# A minibinder against Francisella tularensis uracil-DNA glycosylase

The target is uracil-DNA glycosylase from Francisella tularensis subsp. tularensis, a repair enzyme that removes uracil from DNA. The site is a mostly helical surface near its N-terminus, where hydrophobic side chains lie among charged ones. A 63-residue minibinder covers it with helices 2 and 3.

Target sequence: MTWSDILAEEKQKPYFKQILDFLACESAKGKVIFPTKENIFNAFKYTELDNLKVVILGQDPYHNYNQAHGLAFSVQKGVDIPPSLQNIYKELARSIPEFKTPNHGYLVDWAKQGVFLLNTTLTVEAHKANSHKDIGWETFTDTVINKISENKHNVVFMLWGSHARKKKVLIDSSRHLILESTHPSPLSAHRGFLGCNHFVDCNKYLIEKKDQKIDWNLLC

Starting binder: LRELRRGFELRGKRGEVVPPRVIDYFFTLVEVLSEEFGSTEEEDEEYLYELIESYLERKRRER

Backbone model:
């Protein structure tokens, strides 16, 4: 089963074409959009549907130059690790004794293991956080979340913060594991995310369901 | 699709000029969507023309 099997018709819907038209129009006006057009759908590229084991939701891409490359929370190599990802690494280091905190924030090795790093909004105008939240991306990504829930079993959904937690209604909790906490942002991480144990609980669940656990270590 | 990109230099269905940056943006998106969500070259060509015509329709309304 592939992304094409569950999403091929979605790209044909008028709202989806309007998203693409909006992006082309804004680019033609000289606005800078992140990530680059080649990378907008990288979450789907790096995590095939049959290999998908975990969904981690982000909100929208990083809005500064050289950061976003199409995976939630991930930054390109050579870029400073953002504060939320630093707190993700702190929770990993606290809960997994063998975890080695990397010197980069490039999360492609997680994605290739089946960690679907999906922002609910897939583009952003440079320096304008949440600027594309209302162009229709959430209609598309809500459909993606629902299609994963309907077509797979035993997936772990990590929902961090109120925006992500609202997506719980799209997920069949009888078929999947839903793990909720506060957001890893420095503003909220101490109120629940640090200490949440999600990466350990994820691997316990995957092993219980006779699936491969995630190696959360990242190589250089 | 690359062969189409070279031949598709600036025209909508009614002969309208389409900015090169818009054409490049749509070609790249169609290529990425084809790779990730599957389609034939014929389906990609049709989809590209639909996107171009949608853009031109928006431009006609904006004046």
């Amino acid at each position: 089963m592939t992304w094409s099997d569950i999403l091929a018709e979605e790209k044909q819907k008028p709202y989806f074409k309007q998203i693409l038209d909006f992006l082309a129009c804004e680019s033609a006006k000289g606005k800078v959009i992140f990530p680059t057009k080649e990378n907008i759908f990288n979450a789907f590229k790096y995590t095939e549907l049959d290999n998908l084991k975990v969904v981690i939701l982000g909100q929208d891409p990083y809005h500064n130059y050289n950061q976003a490359h199409g995976l939630a929370f991930s930054v390109q190599k050579g870029v400073d690790i953002p504060p939320s990802l630093q707190n993700i690494y702190k929770e990993l280091a606290r809960s997994i004794p063998e975890f080695k905190t990397p010197n980069h924030g490039y999360l492609v090795d997680w994605a290739k293991q089946g960690v679907f790093l999906l922002n609910t909004t897939l583009t952003v105008e440079a320096h304008k956080a949440n600027s594309h939240k209302d162009i229709g991306w959430e209609t598309f990504t809500d459909t993606v979340i629902n299609k994963i829930s309907e077509n797979k079993h035993n997936v772990v959904f990590m929902l961090w913060g109120s925006h992500a937690r609202k997506k719980k209604v799209l997920i069949d909790s009888s078929r999947h594991l839903i793990l909720e906490s506060t957001h890893p942002s420095p503003l909220s991480a101490h109120r629940g995310f640090l200490g949440c144990n999600h990466f350990v609980d994820c691997n316990k669940y995957l092993i219980e369901k006779k699936d491969q656990k995630i190696d959360w270590n990242l190589l250089c | 699709l690359r062969e189409l990109r070279r031949g598709f230099e600036l025209r909508g269905k009614r002969g309208e000029v389409v900015p090169p940056r818009v054409i490049d943006y749509f070609f790249t998106l169609v290529e990425v969507l084809s790779e990730e969500f599957g389609s034939t070259e014929e389906e990609d060509e049709e989809y590209l023309y639909e996107l171009i015509e949608s853009y031109l329709e928006r431009k006609r309304r904006e004046r």

All structures and binding effects described here are a prediction model's estimates, not measurements. Each step mutates the parent sequence, meaning the best binder so far.

## Helix 2 and its neighbors

Step 1 makes Y25F and L29I. Binder Y25 rests on target L23, A24, S27 and K37, and binder L29 on target L20. Predicted binding rises, and the variant becomes the parent sequence. F25 trades S27 for L20, which I29 also touches. A more hydrophobic contact may help, though the two mutations are not separated.

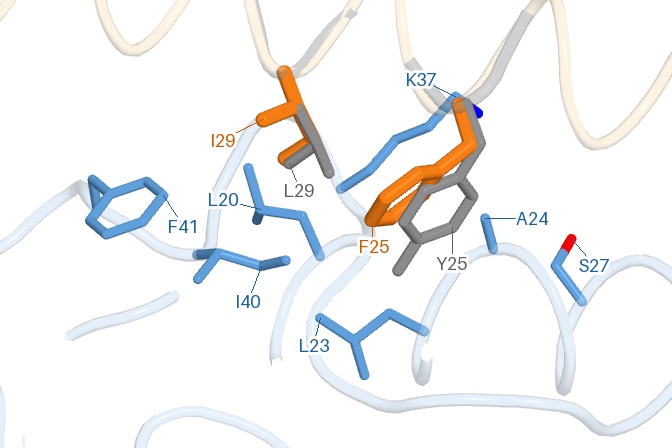
Y25F and L29I near target L20, L23, A24 and K37, with old side chains gray, new ones orange and target residues blue. These views use one predicted model apiece and draw its polar contacts as dashes; the text goes by what most predictions agree on, which may be fewer bonds.

Step 2 pairs the reversion F25Y with L33I, where the leucine lies against target F16 and F41. The pair likely disfavors complex formation and is dropped. Y25 again exchanges L20 for S27, while I33 keeps both aromatic partners. The restored hydroxyl or the branched isoleucine could be responsible.

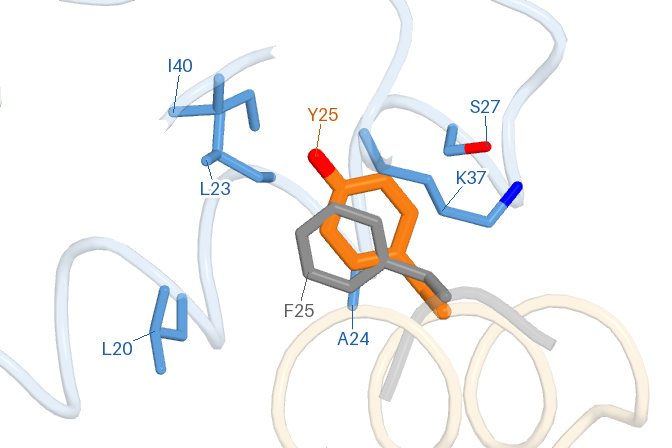
F25Y near target L20, L23, A24, S27 and K37.

Step 3 introduces T28E and E50M. Binder T28 touches target K37 and E38, and binder E50 forms a salt bridge with target K17. The variant is predicted to stick worse than the parent sequence and is set aside. E28 pairs with K37, but binder D24 loses its own bridge to that lysine, and M50 only grazes K17. One new ion pair apparently fails to repay two lost.

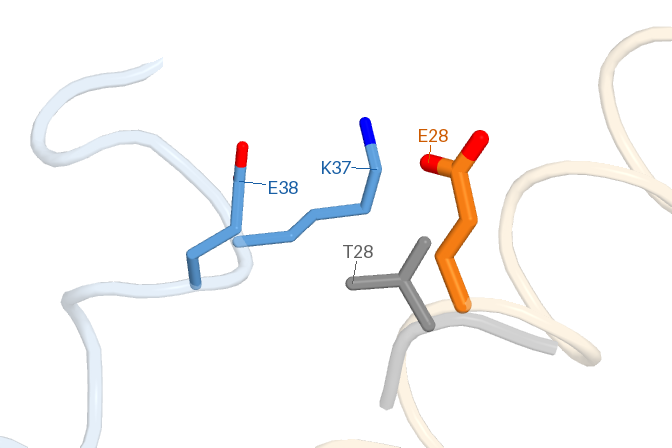
T28E beside target K37 and E38.

Step 4 combines F26L, V32I and K59A. Binder F26 contacts target L20 and A24, V32 contacts target E38 and F41, and K59 has no lasting partner. The complex is expected to form more readily, and all three are carried forward. L26 keeps only A24, I32 keeps both partners, and A59 brushes target C25. Binder Y55 gains target A24 and binder E62 bridges to target K29, so helix 3 may sit more closely.

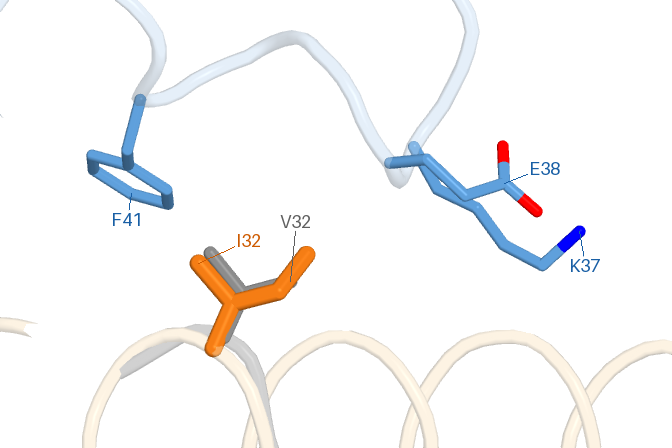
V32I beside target K37, E38 and F41.

## Around target K11, F16 and F41

Step 5 makes I29M, G38A, Y47Q and S54N. Binder I29 touches target L20, G38 skims target S4 and K11, and S54 hydrogen-bonds to target D21. Binder Y47 lies along target K11, Q12 and K17, hydrogen-bonding to the K11 backbone. Predicted binding drops sharply, and the parent sequence stays. The variant has no reliable placement, and losing the ring at 47 is one possible cause.

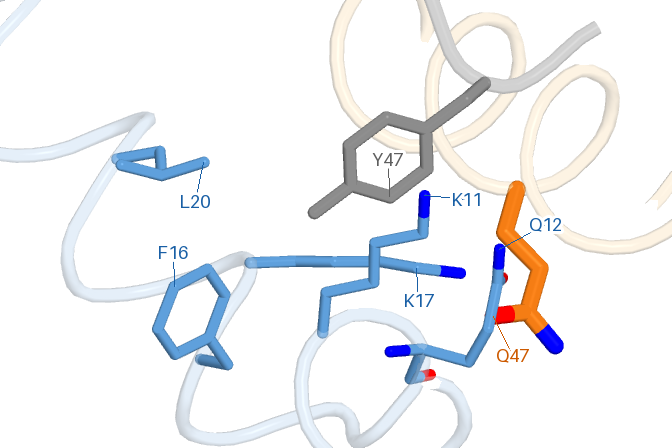
Y47Q, laid onto the parent's pose, near target K11, Q12 and K17.

Step 6 applies D24E and L33Q to the binder's salt bridge with target K37 and its contact with target F16 and F41. The pair likely disfavors complex formation strongly and is rejected. E24 scarcely reaches K37, Q33 loses F16, and binder F37 loses target F140. A polar amide probably suits this aromatic patch poorly, although the lost bridge may also matter.

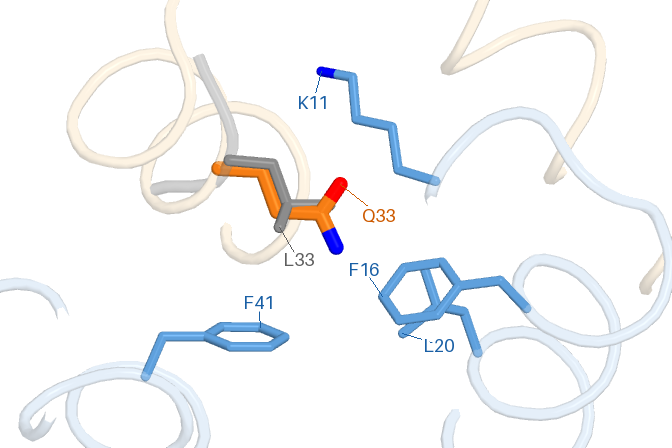
L33Q near target F16, L20 and F41.

Step 7 makes L33I and Y47K, replacing the binder's leucine on target F16 and F41 and its ring on target K11, Q12 and K17. The variant is predicted to stick far worse than the parent sequence, which is retained. No dependable pose emerges. Lysine at 47 would bring positive charge between two target lysines, plausibly adding to any cost of L33I.

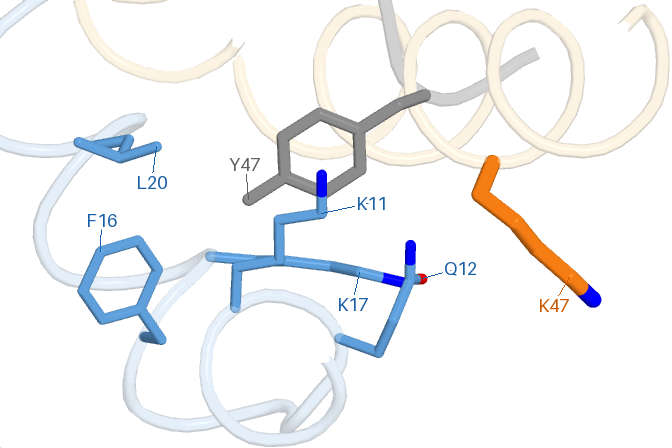
Y47K, laid onto the parent's pose, near target K11, F16 and K17.

## The end of helix 2 and accompanying positions

Step 8 introduces I29T, E36Q and F37D. Binder I29 meets target L20, and E36 meets target K45. Binder F37 sits against target W3, L7, F44 and F140, with a backbone hydrogen bond to S4. The complex is expected to form much less readily, so none is kept. The binding geometry becomes uncertain, perhaps because burying aspartate in a hydrophobic pocket is costly.

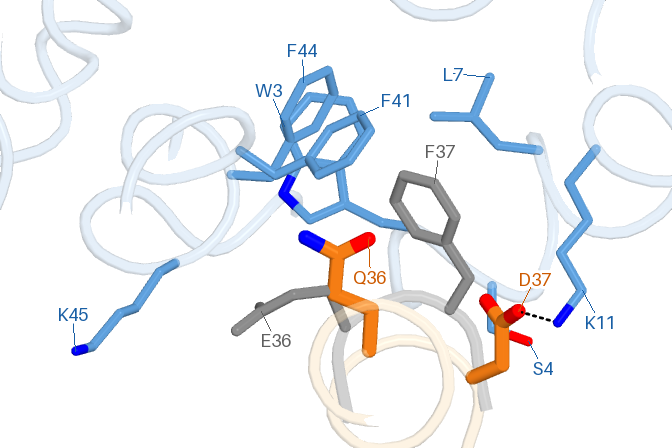
F37D and E36Q near target W3, L7, F44 and K45.

Step 9 combines L26P, T28F, F37E and L51D. In order, the original residues touch target A24, K37 and E38, the W3 pocket, and K17 and L20. Predicted binding falls steeply, and the variant is discarded. It cannot be placed with confidence. Proline can disrupt helix 2, and two carboxylates replace hydrophobic contacts, so several causes are plausible.

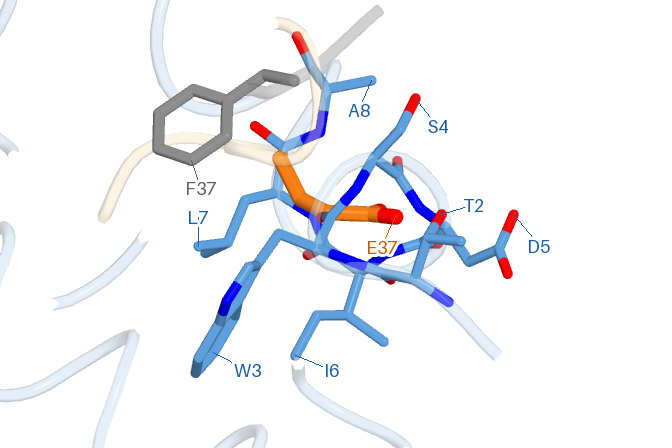
F37E, laid onto the parent's pose, near target W3, S4 and L7.

Step 10 makes I32L, E36L and F37L. Binder I32 contacts target E38 and F41, E36 contacts target K45, and F37 occupies the W3 pocket. The set likely disfavors complex formation heavily and is not adopted. No clear pose results even though every replacement is hydrophobic, suggesting that shape matters too. Leucine may underfill the pocket.

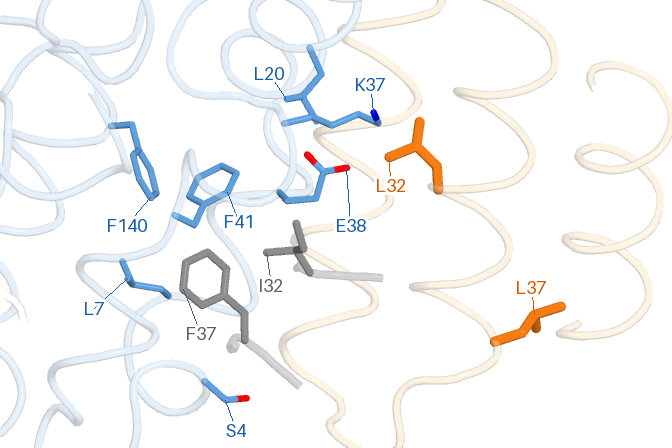
F37L and I32L, laid onto the parent's pose, near target L7, E38, F41 and F140.

## Around target D21 to A28 and the flanking contacts

Step 11 introduces L26P, E36N and Y55L. Binder L26 touches target A24, E36 touches target K45, and Y55 spans target A24, C25 and A28. The variant is predicted to stick much worse than the parent sequence and is dropped. Its position is unresolved. Proline, lacking a backbone amide hydrogen, is again a suspect, as is the smaller side chain at 55.

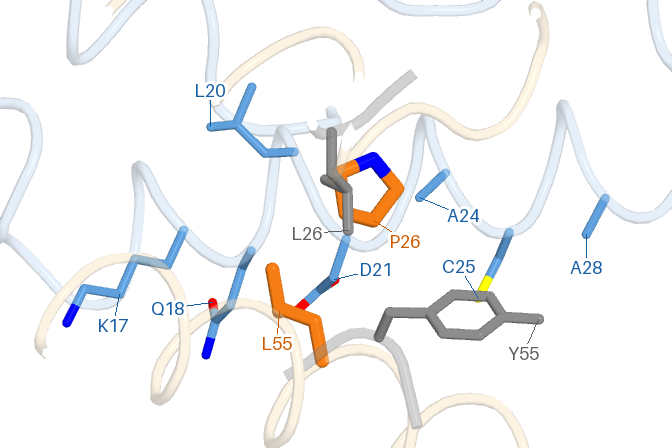
Y55L and L26P, laid onto the parent's pose, near target D21, A24, C25 and A28.

Step 12 makes L33F, Y47R, Y55K and R58V. The first three sites face target F16 and F41, K11 to K17, and A24 to A28. Binder R58 bridges to target D21 and touches F22 and C25. The complex is expected to form far less readily, and the parent sequence stands. No trustworthy pose remains. Two rings give way to positive charges and an ion pair is removed, any of which could hurt.

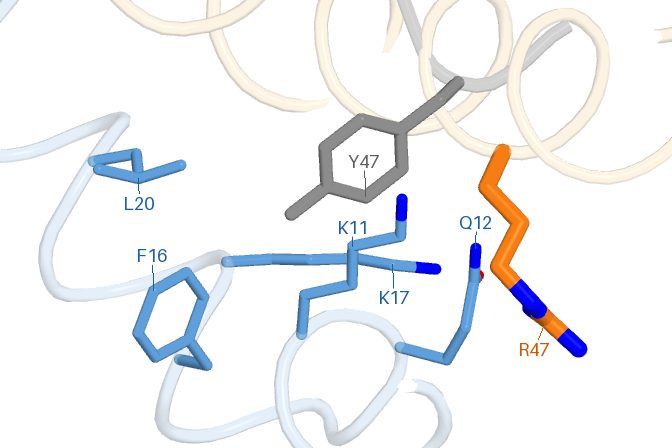
Y47R, laid onto the parent's pose, near target K11, Q12 and K17.

Step 13 combines R21L, F25S, I32N and E36M. Binder R21 hydrogen-bonds to the backbone of target S27, and F25 covers target L23, A24 and K37. Binder I32 meets target E38 and F41, and E36 meets target K45. Predicted binding stays about level, and the parent sequence is kept.

L21 now touches target A28, S25 loses L23, N32 hydrogen-bonds to K45, and M36 reaches target F41 and F44. Binder E35 gains a bridge to K45, while binder D24 loses its bridge to K37. Gains and losses may cancel, and the ring at 25 appears dispensable in this setting.

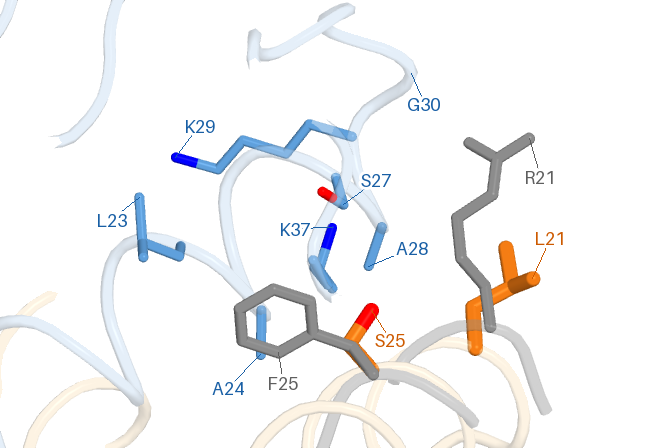
F25S and R21L near target L23, A24, S27, A28 and K37.

Step 14 makes F25D, E50M and R58L, altering the binder's contact with target L23, A24 and K37 and its bridges to target K17 and D21. The combination likely disfavors complex formation severely and is rejected. The model finds no convincing arrangement. Both helix 3 ion pairs are removed, and aspartate may be harder to bury at 25 than neutral serine.

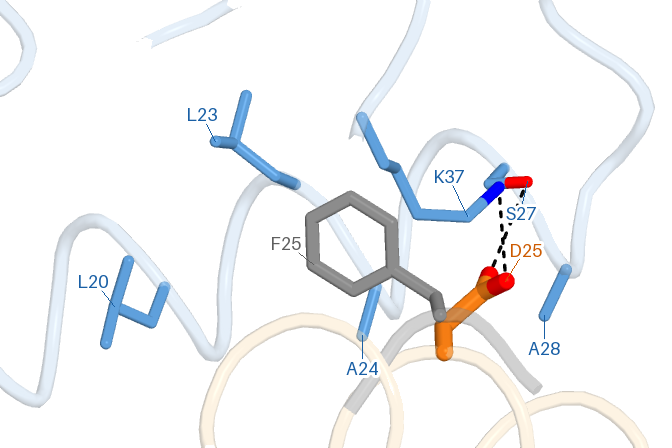
F25D near target L23, A24 and K37.

Step 15 applies R21D and L26M, where the binder touches target S27 and A24, respectively. The variant is predicted to stick worse than the parent sequence and is not retained. D21 on the binder has no stable partner, M26 makes only glancing contacts, and binder V22 loses target A28. This end of helix 2 probably loosens.

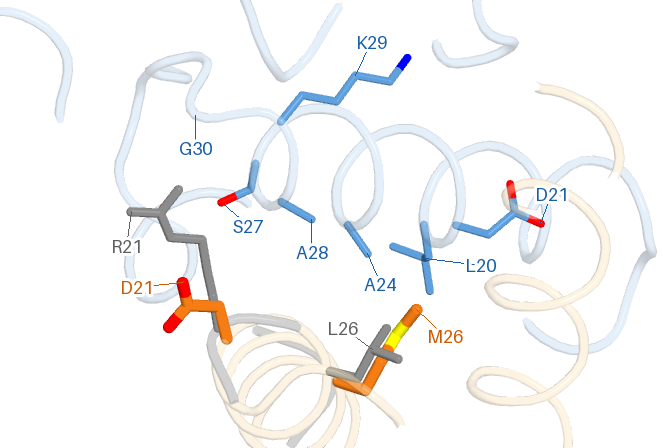
L26M and R21D near target L20, A24, S27 and A28.

## The binder loop and both contact helices

Step 16 introduces R14N, V17P, Y47F and Y49R. Of these binder residues, only Y47 steadily touches the target, at K11, Q12 and K17. The complex is expected to form more readily, and this becomes the parent sequence. F47 keeps K11 and K17 without the hydrogen bond, suggesting that the ring matters more than the hydroxyl. The other three still make no steady contact, so the contacts do not explain the gain.

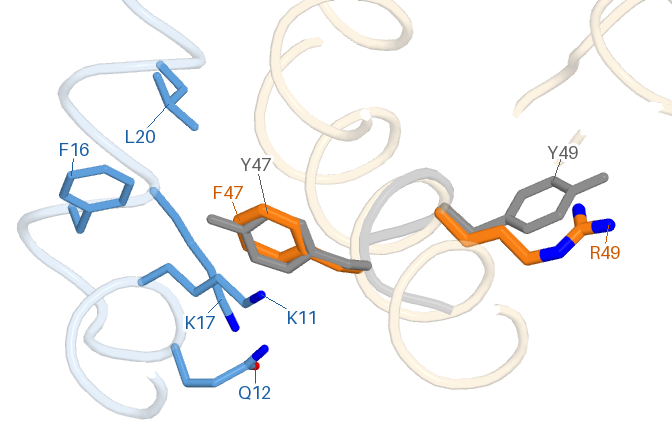
Y47F and Y49R with target K11, Q12 and K17.

Step 17 makes L26H, F37L and R58K, at the binder's contacts with target A24, the W3 pocket and D21. Predicted binding drops greatly, and the mutations are discarded. No pose is well supported. Lysine preserves the charge at 58, and F37L, shared with step 10, is a plausible but unisolated cause.

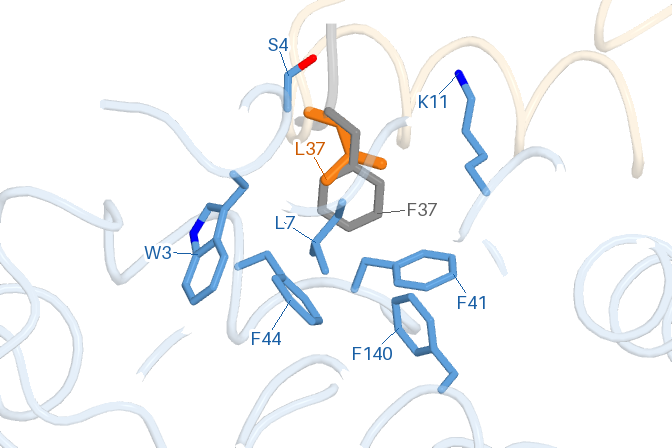
F37L near target W3, L7, F44 and F140.

Step 18 introduces L33D, E36D, E50D and L51D. The binder's leucines cover target F16, F41, K17 and L20, and its glutamates meet target K45 and K17. The set likely disfavors complex formation strongly and is dropped. The variant lacks a credible pose. Aspartate is short, charged and a poor helix former, so both packing and folding may suffer.

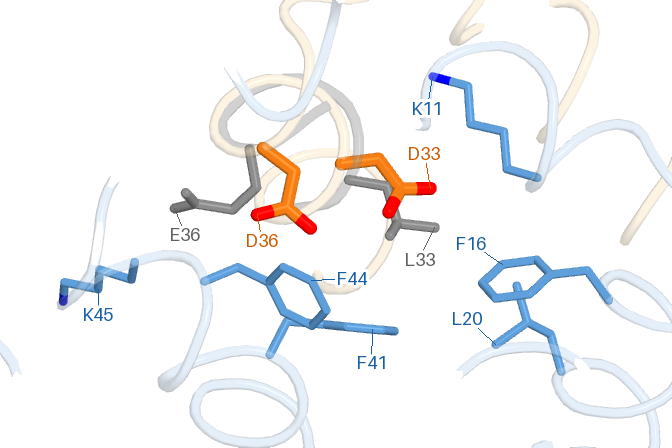
E36D and L33D, laid onto the parent's pose, near target F16, F41 and K45.

## The resulting interface

The best design comes from step 16 and carries R14N, V17P, Y25F, F26L, L29I, V32I, Y47F, Y49R and K59A. It is predicted to bind far better than the start, with a confidently modelled interface.

Final binder: LRELRRGFELRGKNGEPVPPRVIDFLFTIVEILSEEFGSTEEEDEEFLRELIESYLERARRER

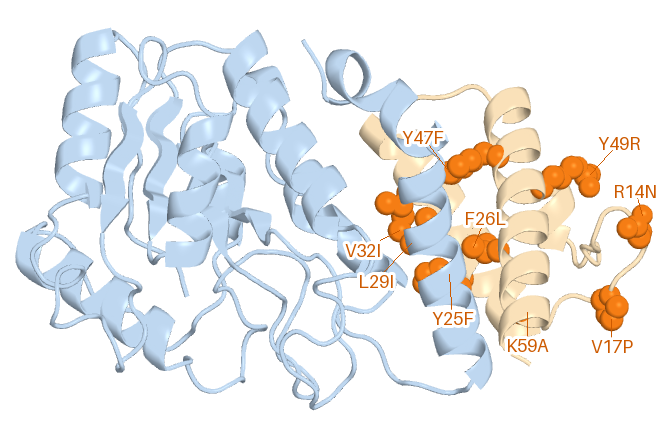
The final complex, with the target pale blue, the binder pale orange and side chains that differ from the start as orange spheres.

Because mutations arrive in groups, preferences at single positions are inferences. The predictions favor phenylalanine at binder 37 in the pocket of target W3, L7, F44 and F140, leucine at 33 against target F16 and F41, and an aromatic ring at 47 along target K11 and K17. Binder F25, L26, I29, L51 and Y55 cover the target surface from L20 to C25, and I32 rests on target F41, although positions 25 and 32 tolerate neutral polar residues in one combination.

Around this hydrophobic center, the predictions favor keeping the salt bridges from binder D24, E50 and R58 to target K37, K17 and D21. They disfavor variants with proline in helix 2, carboxylates in place of hydrophobic contacts, positive charge at 47, or any tested replacement of binder L33 or F37.